# Substitutions in a minibinder against an RNA 2',3'-cyclic phosphodiesterase

The starting design was a helical, 63-residue minibinder directed at the RNA 2',3'-cyclic phosphodiesterase from Sphingomonadales. All structures and binding outcomes described here were computed, and none was measured experimentally.

Target sequence: MHRLFVAVPPPPHVRDALLAAMGGVAGARWQRDDQLHSTLRFIGEVDRHAGQDIAAALGGVHHPGFDATLSAPGVFDKRGRIDTLWIGVAPYPPIAALHHKVDAALRRAGVPPDTRAYHPHITIARFGREQVGAAGFVPAVPLTGIGFRVDHFALYESTLGHDGADYRIIERYSLD

Starting design: MSKFEKIVEDILEEAKDYDDALRQFRFYWDEAYEYGYYGFTDDELEKLYDEFEEKLEEFKKKR

Folding the sequences together gives this model.
Amino acid sequence: MHRLFVAVPPPPHVRDALLAAMGGVAGARWQRDDQLHSTLRFIGEVDRHAGQDIAAALGGVHHPGFDATLSAPGVFDKRGRIDTLWIGVAPYPPIAALHHKVDAALRRAGVPPDTRAYHPHITIARFGREQVGAAGFVPAVPLTGIGFRVDHFALYESTLGHDGADYRIIERYSLD
Amino acid sequence: MSKFEKIVEDILEEAKDYDDALRQFRFYWDEAYEYGYYGFTDDELEKLYDEFEEKLEEFKKKR
């Protein structure tokens, strides 16, 4: 079984800025450099044959390259329990359009549809159930407005490593 | 039984100790929570986490 997802890997200057902004939040499990990404679509566990069909289907996605920026920090939480601290990715329309094309390609390859609203973001920290103050996070360096070109996306494999999830890019797909 | 509940049961059966069980659980939990994978509601996920934590204390005592 292979645990897969589709994402935009941020370029080095974005990763450097994100890493430099980390800190000052008790209980945070900060993401490593090689864990930073903006998910387009989570797939989950598939066998080798399904993974090959998925990789092939993603090759049919055609989308213009576009410019993006880091936007405001946010959290995902449930009942006041913060699980995830993230930095937003803007503007919404071009990356949302790419997300929808990826979702359509995956559906044609047999991946169940995702009906949840798409919120483009890059996770920078995760939490256990004990946290305070994450909703008030202020980055150690300014992140809002840092720009980057989105010129490709990638199919990733996630495996359990010694220090959390290890991500490996299986295939990269150029945008037009 | 859902696929995620099966994964959690397998972790608790096979893990060597508390730290190993927690590391494995977090590997699946982070995506289940963030992306809604496995089809659980937020309430169902919280209940499953509570159950996992209760059983995880048993591993603590085995060390």

Binder helix 2 lay across several target strands, running from target L160 past R3 and F42 to F76. The following loop reached target E45, while acidic side chains on helix 3 faced target K78, R79, R81 and R129. Each mutant was built on, and compared with, the best design up to that point, termed the reference.

## The helix 2 face

The substitution E34→Y lowered predicted affinity. In helix 2, the glutamate had packed against target F76, hydrogen-bonded to H121 and T123, and formed a salt bridge with R126. The mutant could not be placed reliably on the target, suggesting that a bulky, neutral ring suited this polar site poorly.

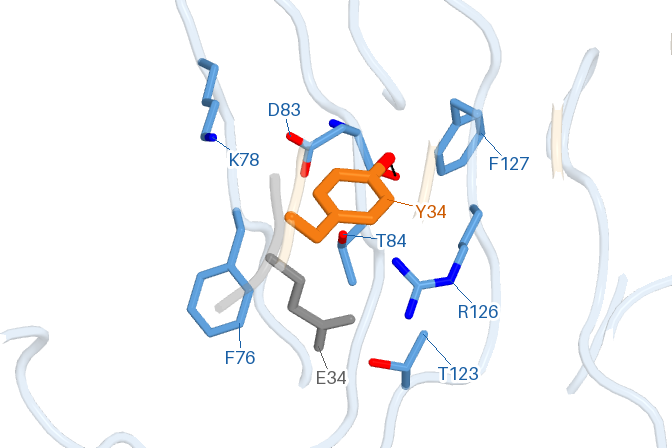
E34→Y near target F76, T123 and R126, with the old side chain in gray, the new one in orange and target residues in blue. Here and below, any dashes link polar atoms that lie close in one sampled model; a bond that most other predictions lack is treated as absent in the text.

The neighboring position was changed by Y33→F, and the predicted outcome was an improvement. The tyrosine had packed against target D77, K78 and D83 and hydrogen-bonded to the K78 backbone. Phenylalanine gave up that bond but also reached target F76, while binder L45 settled against K78. Removing the hydroxyl probably let the ring seat better. This mutant became the reference.

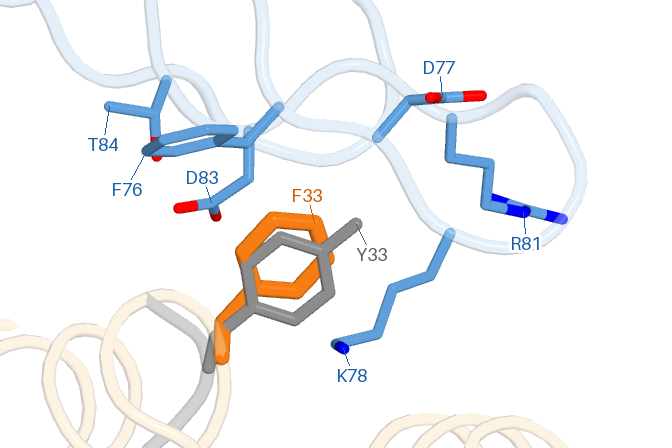
Y33→F with target F76, D77, K78 and D83.

In the model, R23→T appeared to leave the binder worse at binding. The arginine had rested on target L160 and hydrogen-bonded to the G161 backbone, whereas the shorter threonine only grazed this region. Binder F33 also lost target F76, so the long side chain may have helped position the whole helix.

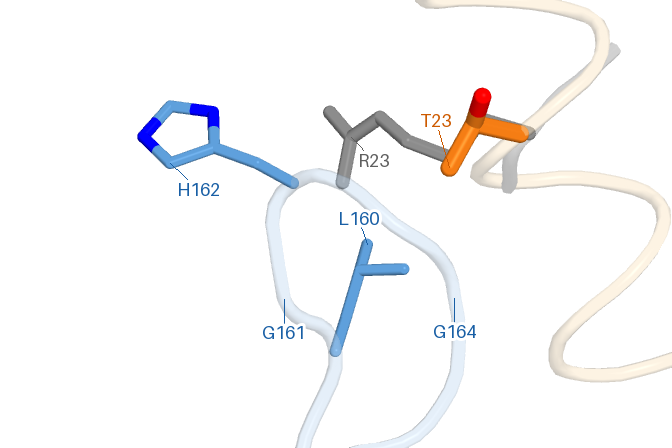
R23→T with target L160, G161 and H162.

With Y28→F included, predicted binding tracked the reference closely. The tyrosine had only brushed target R3 and E45, and phenylalanine made no persistent contact, so the hydroxyl seemed dispensable. The substitution was not kept.

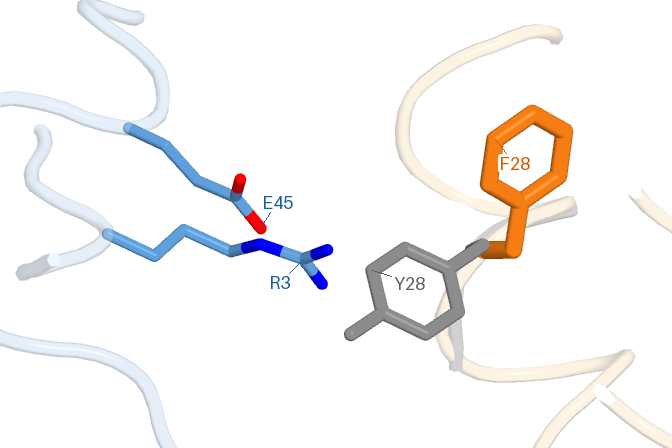
Y28→F with target R3 and E45.

With F33→K in place, the binder was predicted to underperform the reference. Lysine retained packing on target K78 but lost F76, D77 and D83, and the hydrogen bond from binder W29 to target D83 disappeared. A flexible cation was presumably a poor replacement for a flat ring, particularly beside another lysine.

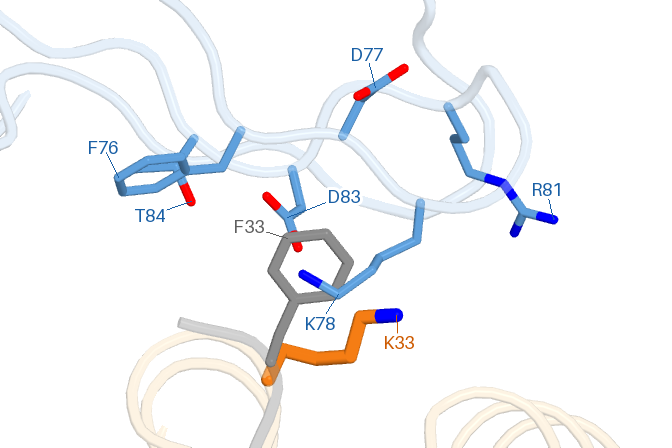
F33→K with target F76, K78 and D83.

## The connecting loop and the flanking helices

In the loop, Y37→D reduced predicted affinity. The tyrosine had packed on target F42 and G44 and hydrogen-bonded to the E45 backbone. Aspartate still touched F42 and gained a salt bridge with target R3, but new polar contacts here and elsewhere apparently did not compensate for the ring's reach along the strand.

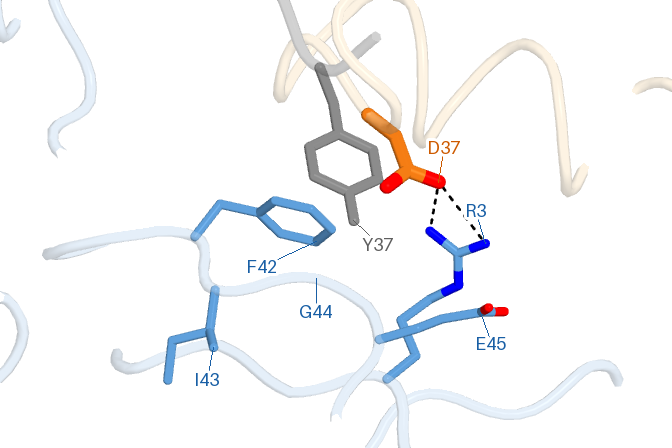
Y37→D with target R3, F42, G44 and E45.

The combination D30→W + F33→R + E46→D brought a decline in predicted binding, and no dependable pose was obtained. In the reference, D30 had paired with target R29 and R126, F33 had packed around target F76, and E46 in helix 3 had paired with target R81 and R129. Replacing an acid and adding a cation was plausibly unfavorable on so basic a surface, but no single substitution could be blamed.

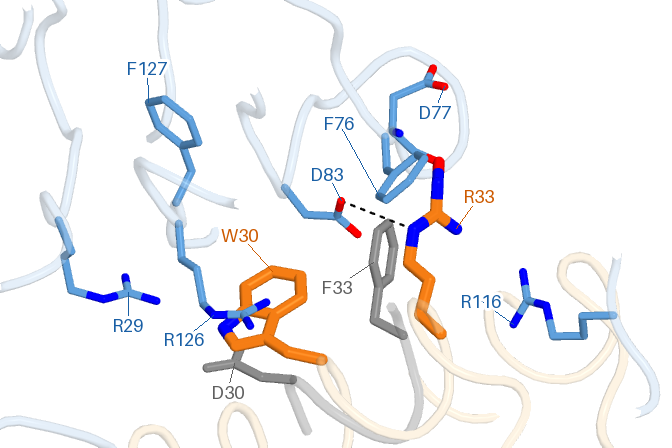
D30→W and F33→R from the combined mutant, with target R29, F76, D83 and R126.

In helix 2, F27→W appeared to leave the modelled binder no better or worse. Like phenylalanine, tryptophan packed against target R3, S158, T159, L160 and A165, with a backbone hydrogen bond to R3. The site accommodated the larger ring, but an added hydrogen bond to S158 brought no evident benefit, and F27 was retained.

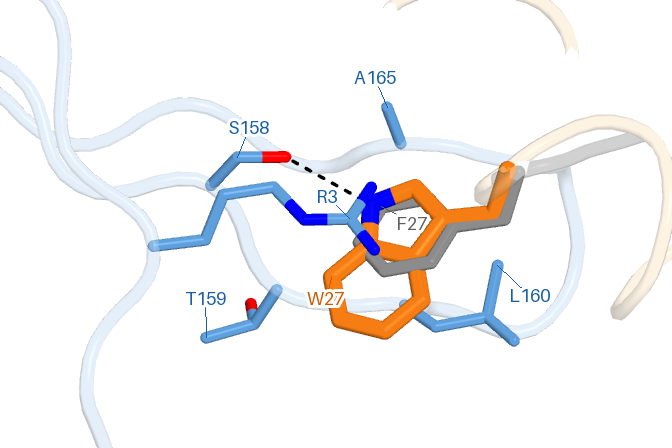
F27→W with target R3, S158, L160 and A165.

Carrying E46→N in helix 3, the binder was predicted to outbind the reference. The salt bridges to target R81 and R129 gave way to hydrogen bonds with R81 and the K78 backbone, along with packing on R81. Binder F33 also gained contacts with target K78 and R81. The shorter amide may have allowed a closer fit that outweighed the lost charge. This mutant became the reference.

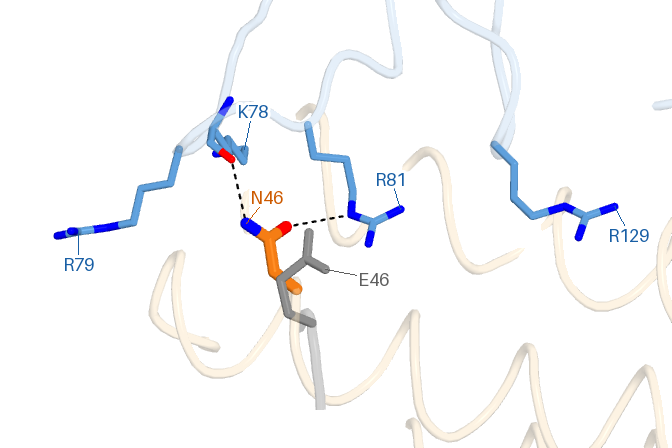
E46→N with target K78, R79, R81 and R129.

With G36→S in the loop, the binder matched the reference in predicted binding. Glycine had scarcely met target R116, and serine only skimmed K78 and R116, consistent with a peripheral position. Glycine was retained.

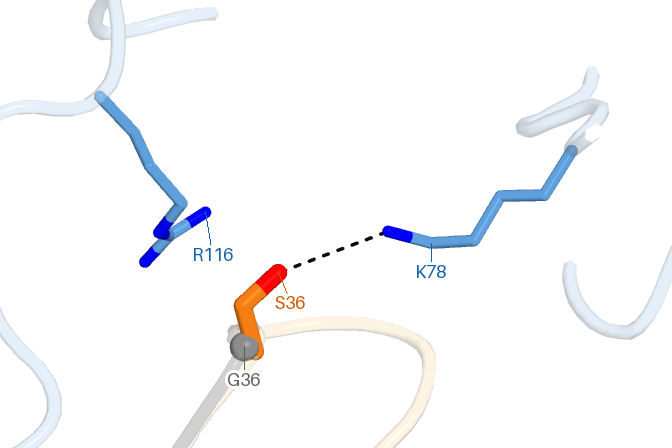
G36→S with target K78 and R116.

## Contacts with the target strands and R129

Repeated on the N46 background, F27→W kept predicted affinity essentially unchanged. Tryptophan preserved the packing, hydrogen-bonded to target S158 and restored a backbone hydrogen bond to target R3 that this reference lacked. These additions again seemed to matter little, and the substitution was not adopted.

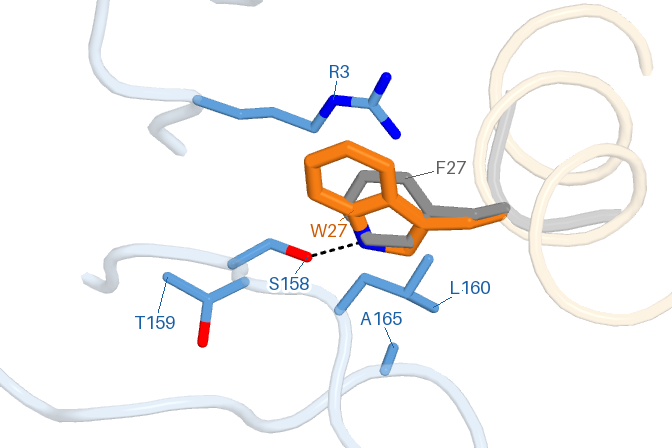
F27→W on the N46 background, with target R3, S158, T159 and L160.

The same position was changed by F27→Y, and the computed outcome was an improvement. Tyrosine still packed on target R3, T159, L160 and A165, and it hydrogen-bonded to the S158 side chain and the backbones of S158 and T159. Binder Y38 also gained a hydrogen bond to target R3. Because tryptophan had bonded to S158 without benefit, reaching the backbone of this strand was the likelier source of the gain. This mutant became the reference.

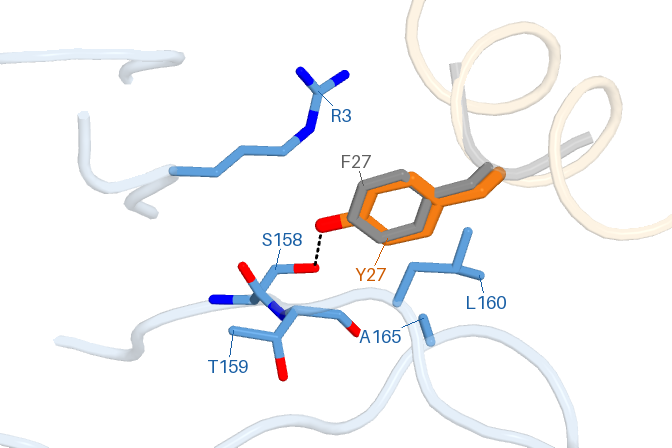
F27→Y with target R3, S158, T159 and L160.

In the model, Y35→D appeared to leave the binder far worse at binding. At the end of helix 2, the tyrosine had packed on target T39 and F42, hydrogen-bonded to T39 and used its backbone to bond to R116. Aspartate kept only the F42 contact, probably lacking the length and nonpolar surface to fill the site.

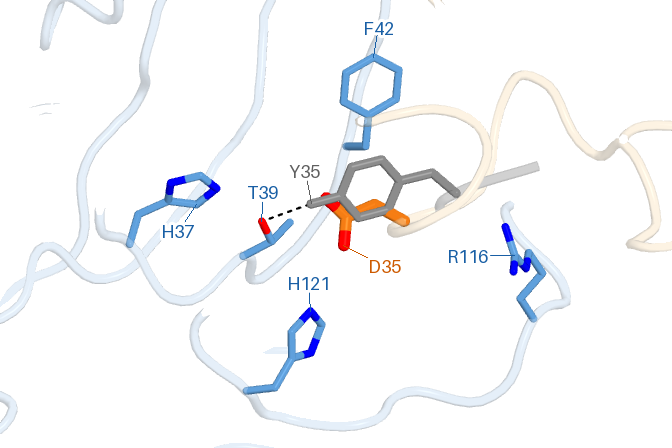
Y35→D with target T39, F42 and R116.

When helix 3 included E53→Q, predicted binding stayed close to the reference. Packing and a salt bridge with target R129 were replaced by a hydrogen bond to the same residue, suggesting that the charge contributed little. The reference was unchanged.

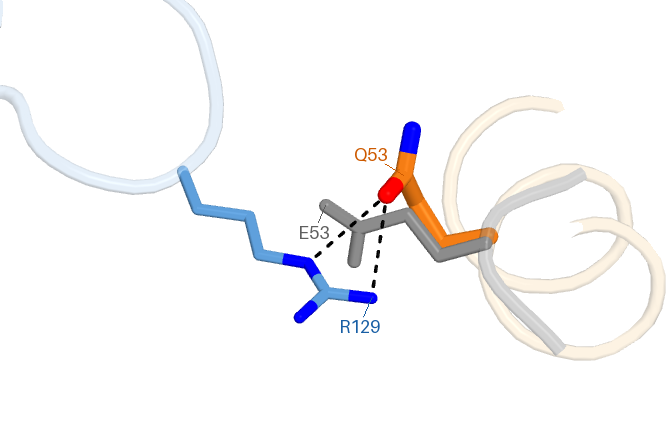
E53→Q with target R129.

With E31→N in helix 2, the binder fell short of the reference in the prediction. Asparagine still packed on target F42 but lost the salt bridge to R3, and binder F33 lost its backbone hydrogen bond to target K78. The glutamate's charge, length or both appeared to be useful here.

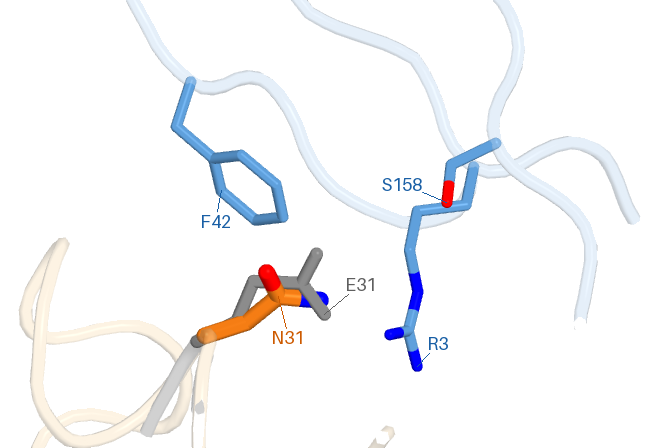
E31→N with target R3, F42 and S158.

The substitution Y27→D sharply lowered predicted affinity, and the mutant had no reliable pose. The ring that had packed against target R3, T159, L160 and A165 was gone. Since phenylalanine, tryptophan and tyrosine had all been accommodated, aromatic bulk seemed to be the basic requirement, with hydrogen bonding a refinement.

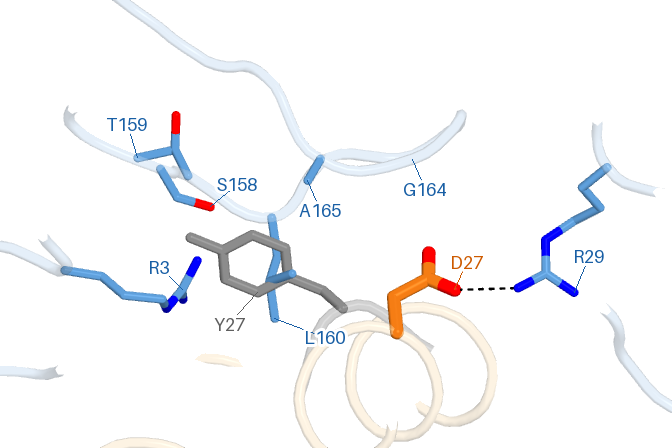
Y27→D with target R3, S158, L160 and A165.

## Around the target's arginines

The binder next received R26→N + W29→Y + E53→Q, and predicted binding improved. In helix 2, N26 kept the packing on target R29 without placing a positive charge beside it. Binder Y29 packed on target D83, whereas tryptophan had hydrogen-bonded to D83 and packed on R81. In helix 3, Q53 made little contact with target R129, whose backbone gained a hydrogen bond from binder Y49.

E53→Q alone had made little difference, which pointed toward the helix 2 substitutions, perhaps through relief of charge repulsion. Neither was tested alone, however, so the gain could not be assigned. All three were carried into the new reference.

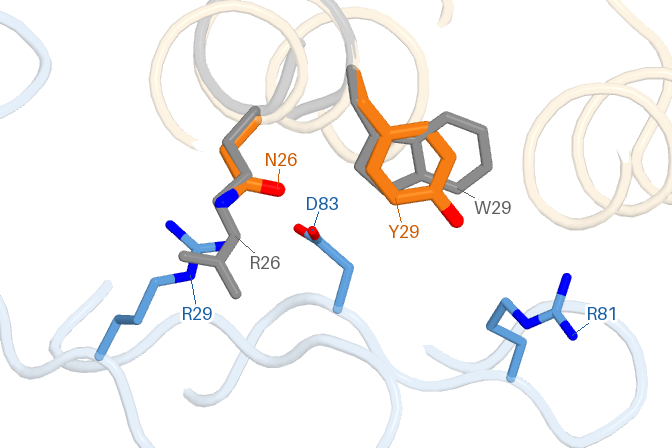
R26→N and W29→Y from the combined mutant, with target R29, R81 and D83.

On this background, E31→N appeared to leave the modelled binder far worse at binding. Asparagine touched target R3 but lost both the salt bridge and the packing on F42. Binder R23, D30 and F33 also lost polar contacts with target G161, R126 and K78, respectively, suggesting that E31 helped hold helix 2 in register.

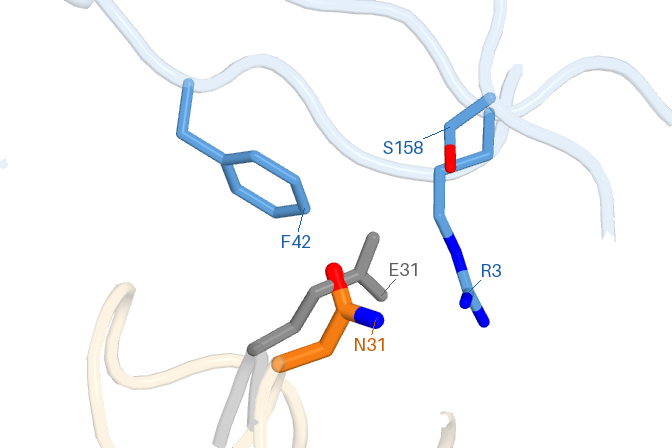
E31→N on the updated background, with target R3 and F42.

With D43→S in helix 3, the binder was predicted to track the reference closely. A hydrogen bond to target R79 replaced the aspartate's salt bridge and packing, and a neutral polar contact apparently sufficed at this target loop. The substitution was not kept.

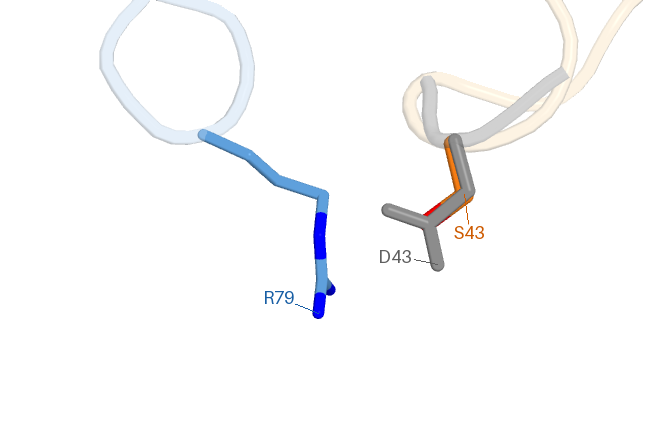
D43→S with target R79.

## The resulting interface

The best design overall carried R26→N + F27→Y + W29→Y + Y33→F + E46→N + E53→Q. It was predicted to bind far better than the starting design, with a confidently modelled interface.

Final design: MSKFEKIVEDILEEAKDYDDALRQFNYYYDEAFEYGYYGFTDDELNKLYDEFQEKLEEFKKKR

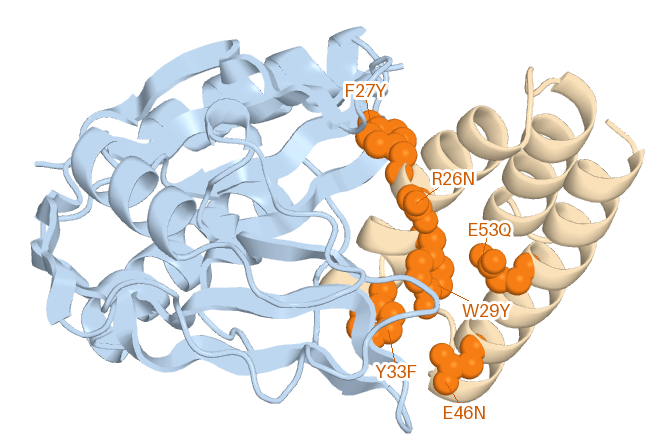
The final complex, with the target in pale blue, the binder in pale orange and side chains differing from the start as orange spheres.

The predictions favored an interface carried by helix 2 and the following loop, with aromatic side chains lying against the target's strands. Tyrosine was preferred at binder position 27, where it reached the backbone of target S158 and T159, and phenylalanine at 33, against target F76. Binder Y35 on target T39 and F42, and Y37 along target F42 to E45, were best retained.

Among the polar binder residues, the predictions favored E31 opposite target R3, E34 opposite target H121, T123 and R126, and the long R23 beside target L160. Binder D30 paired with target R29 and R126 but was never varied alone, and N26 and Y29 were supported only in combination. Helix 3 depended less on charge: asparagine was preferred at 46, and neutral polar residues were tolerated at 43 and 53.

The predictions argued against aspartate in place of the rings at 27, 35 and 37, lysine at 33, tyrosine at 34, and shorter, neutral side chains at 23 and 31. Although the target site was rich in arginine, acids were favored only at particular positions and did not make up for lost aromatic packing.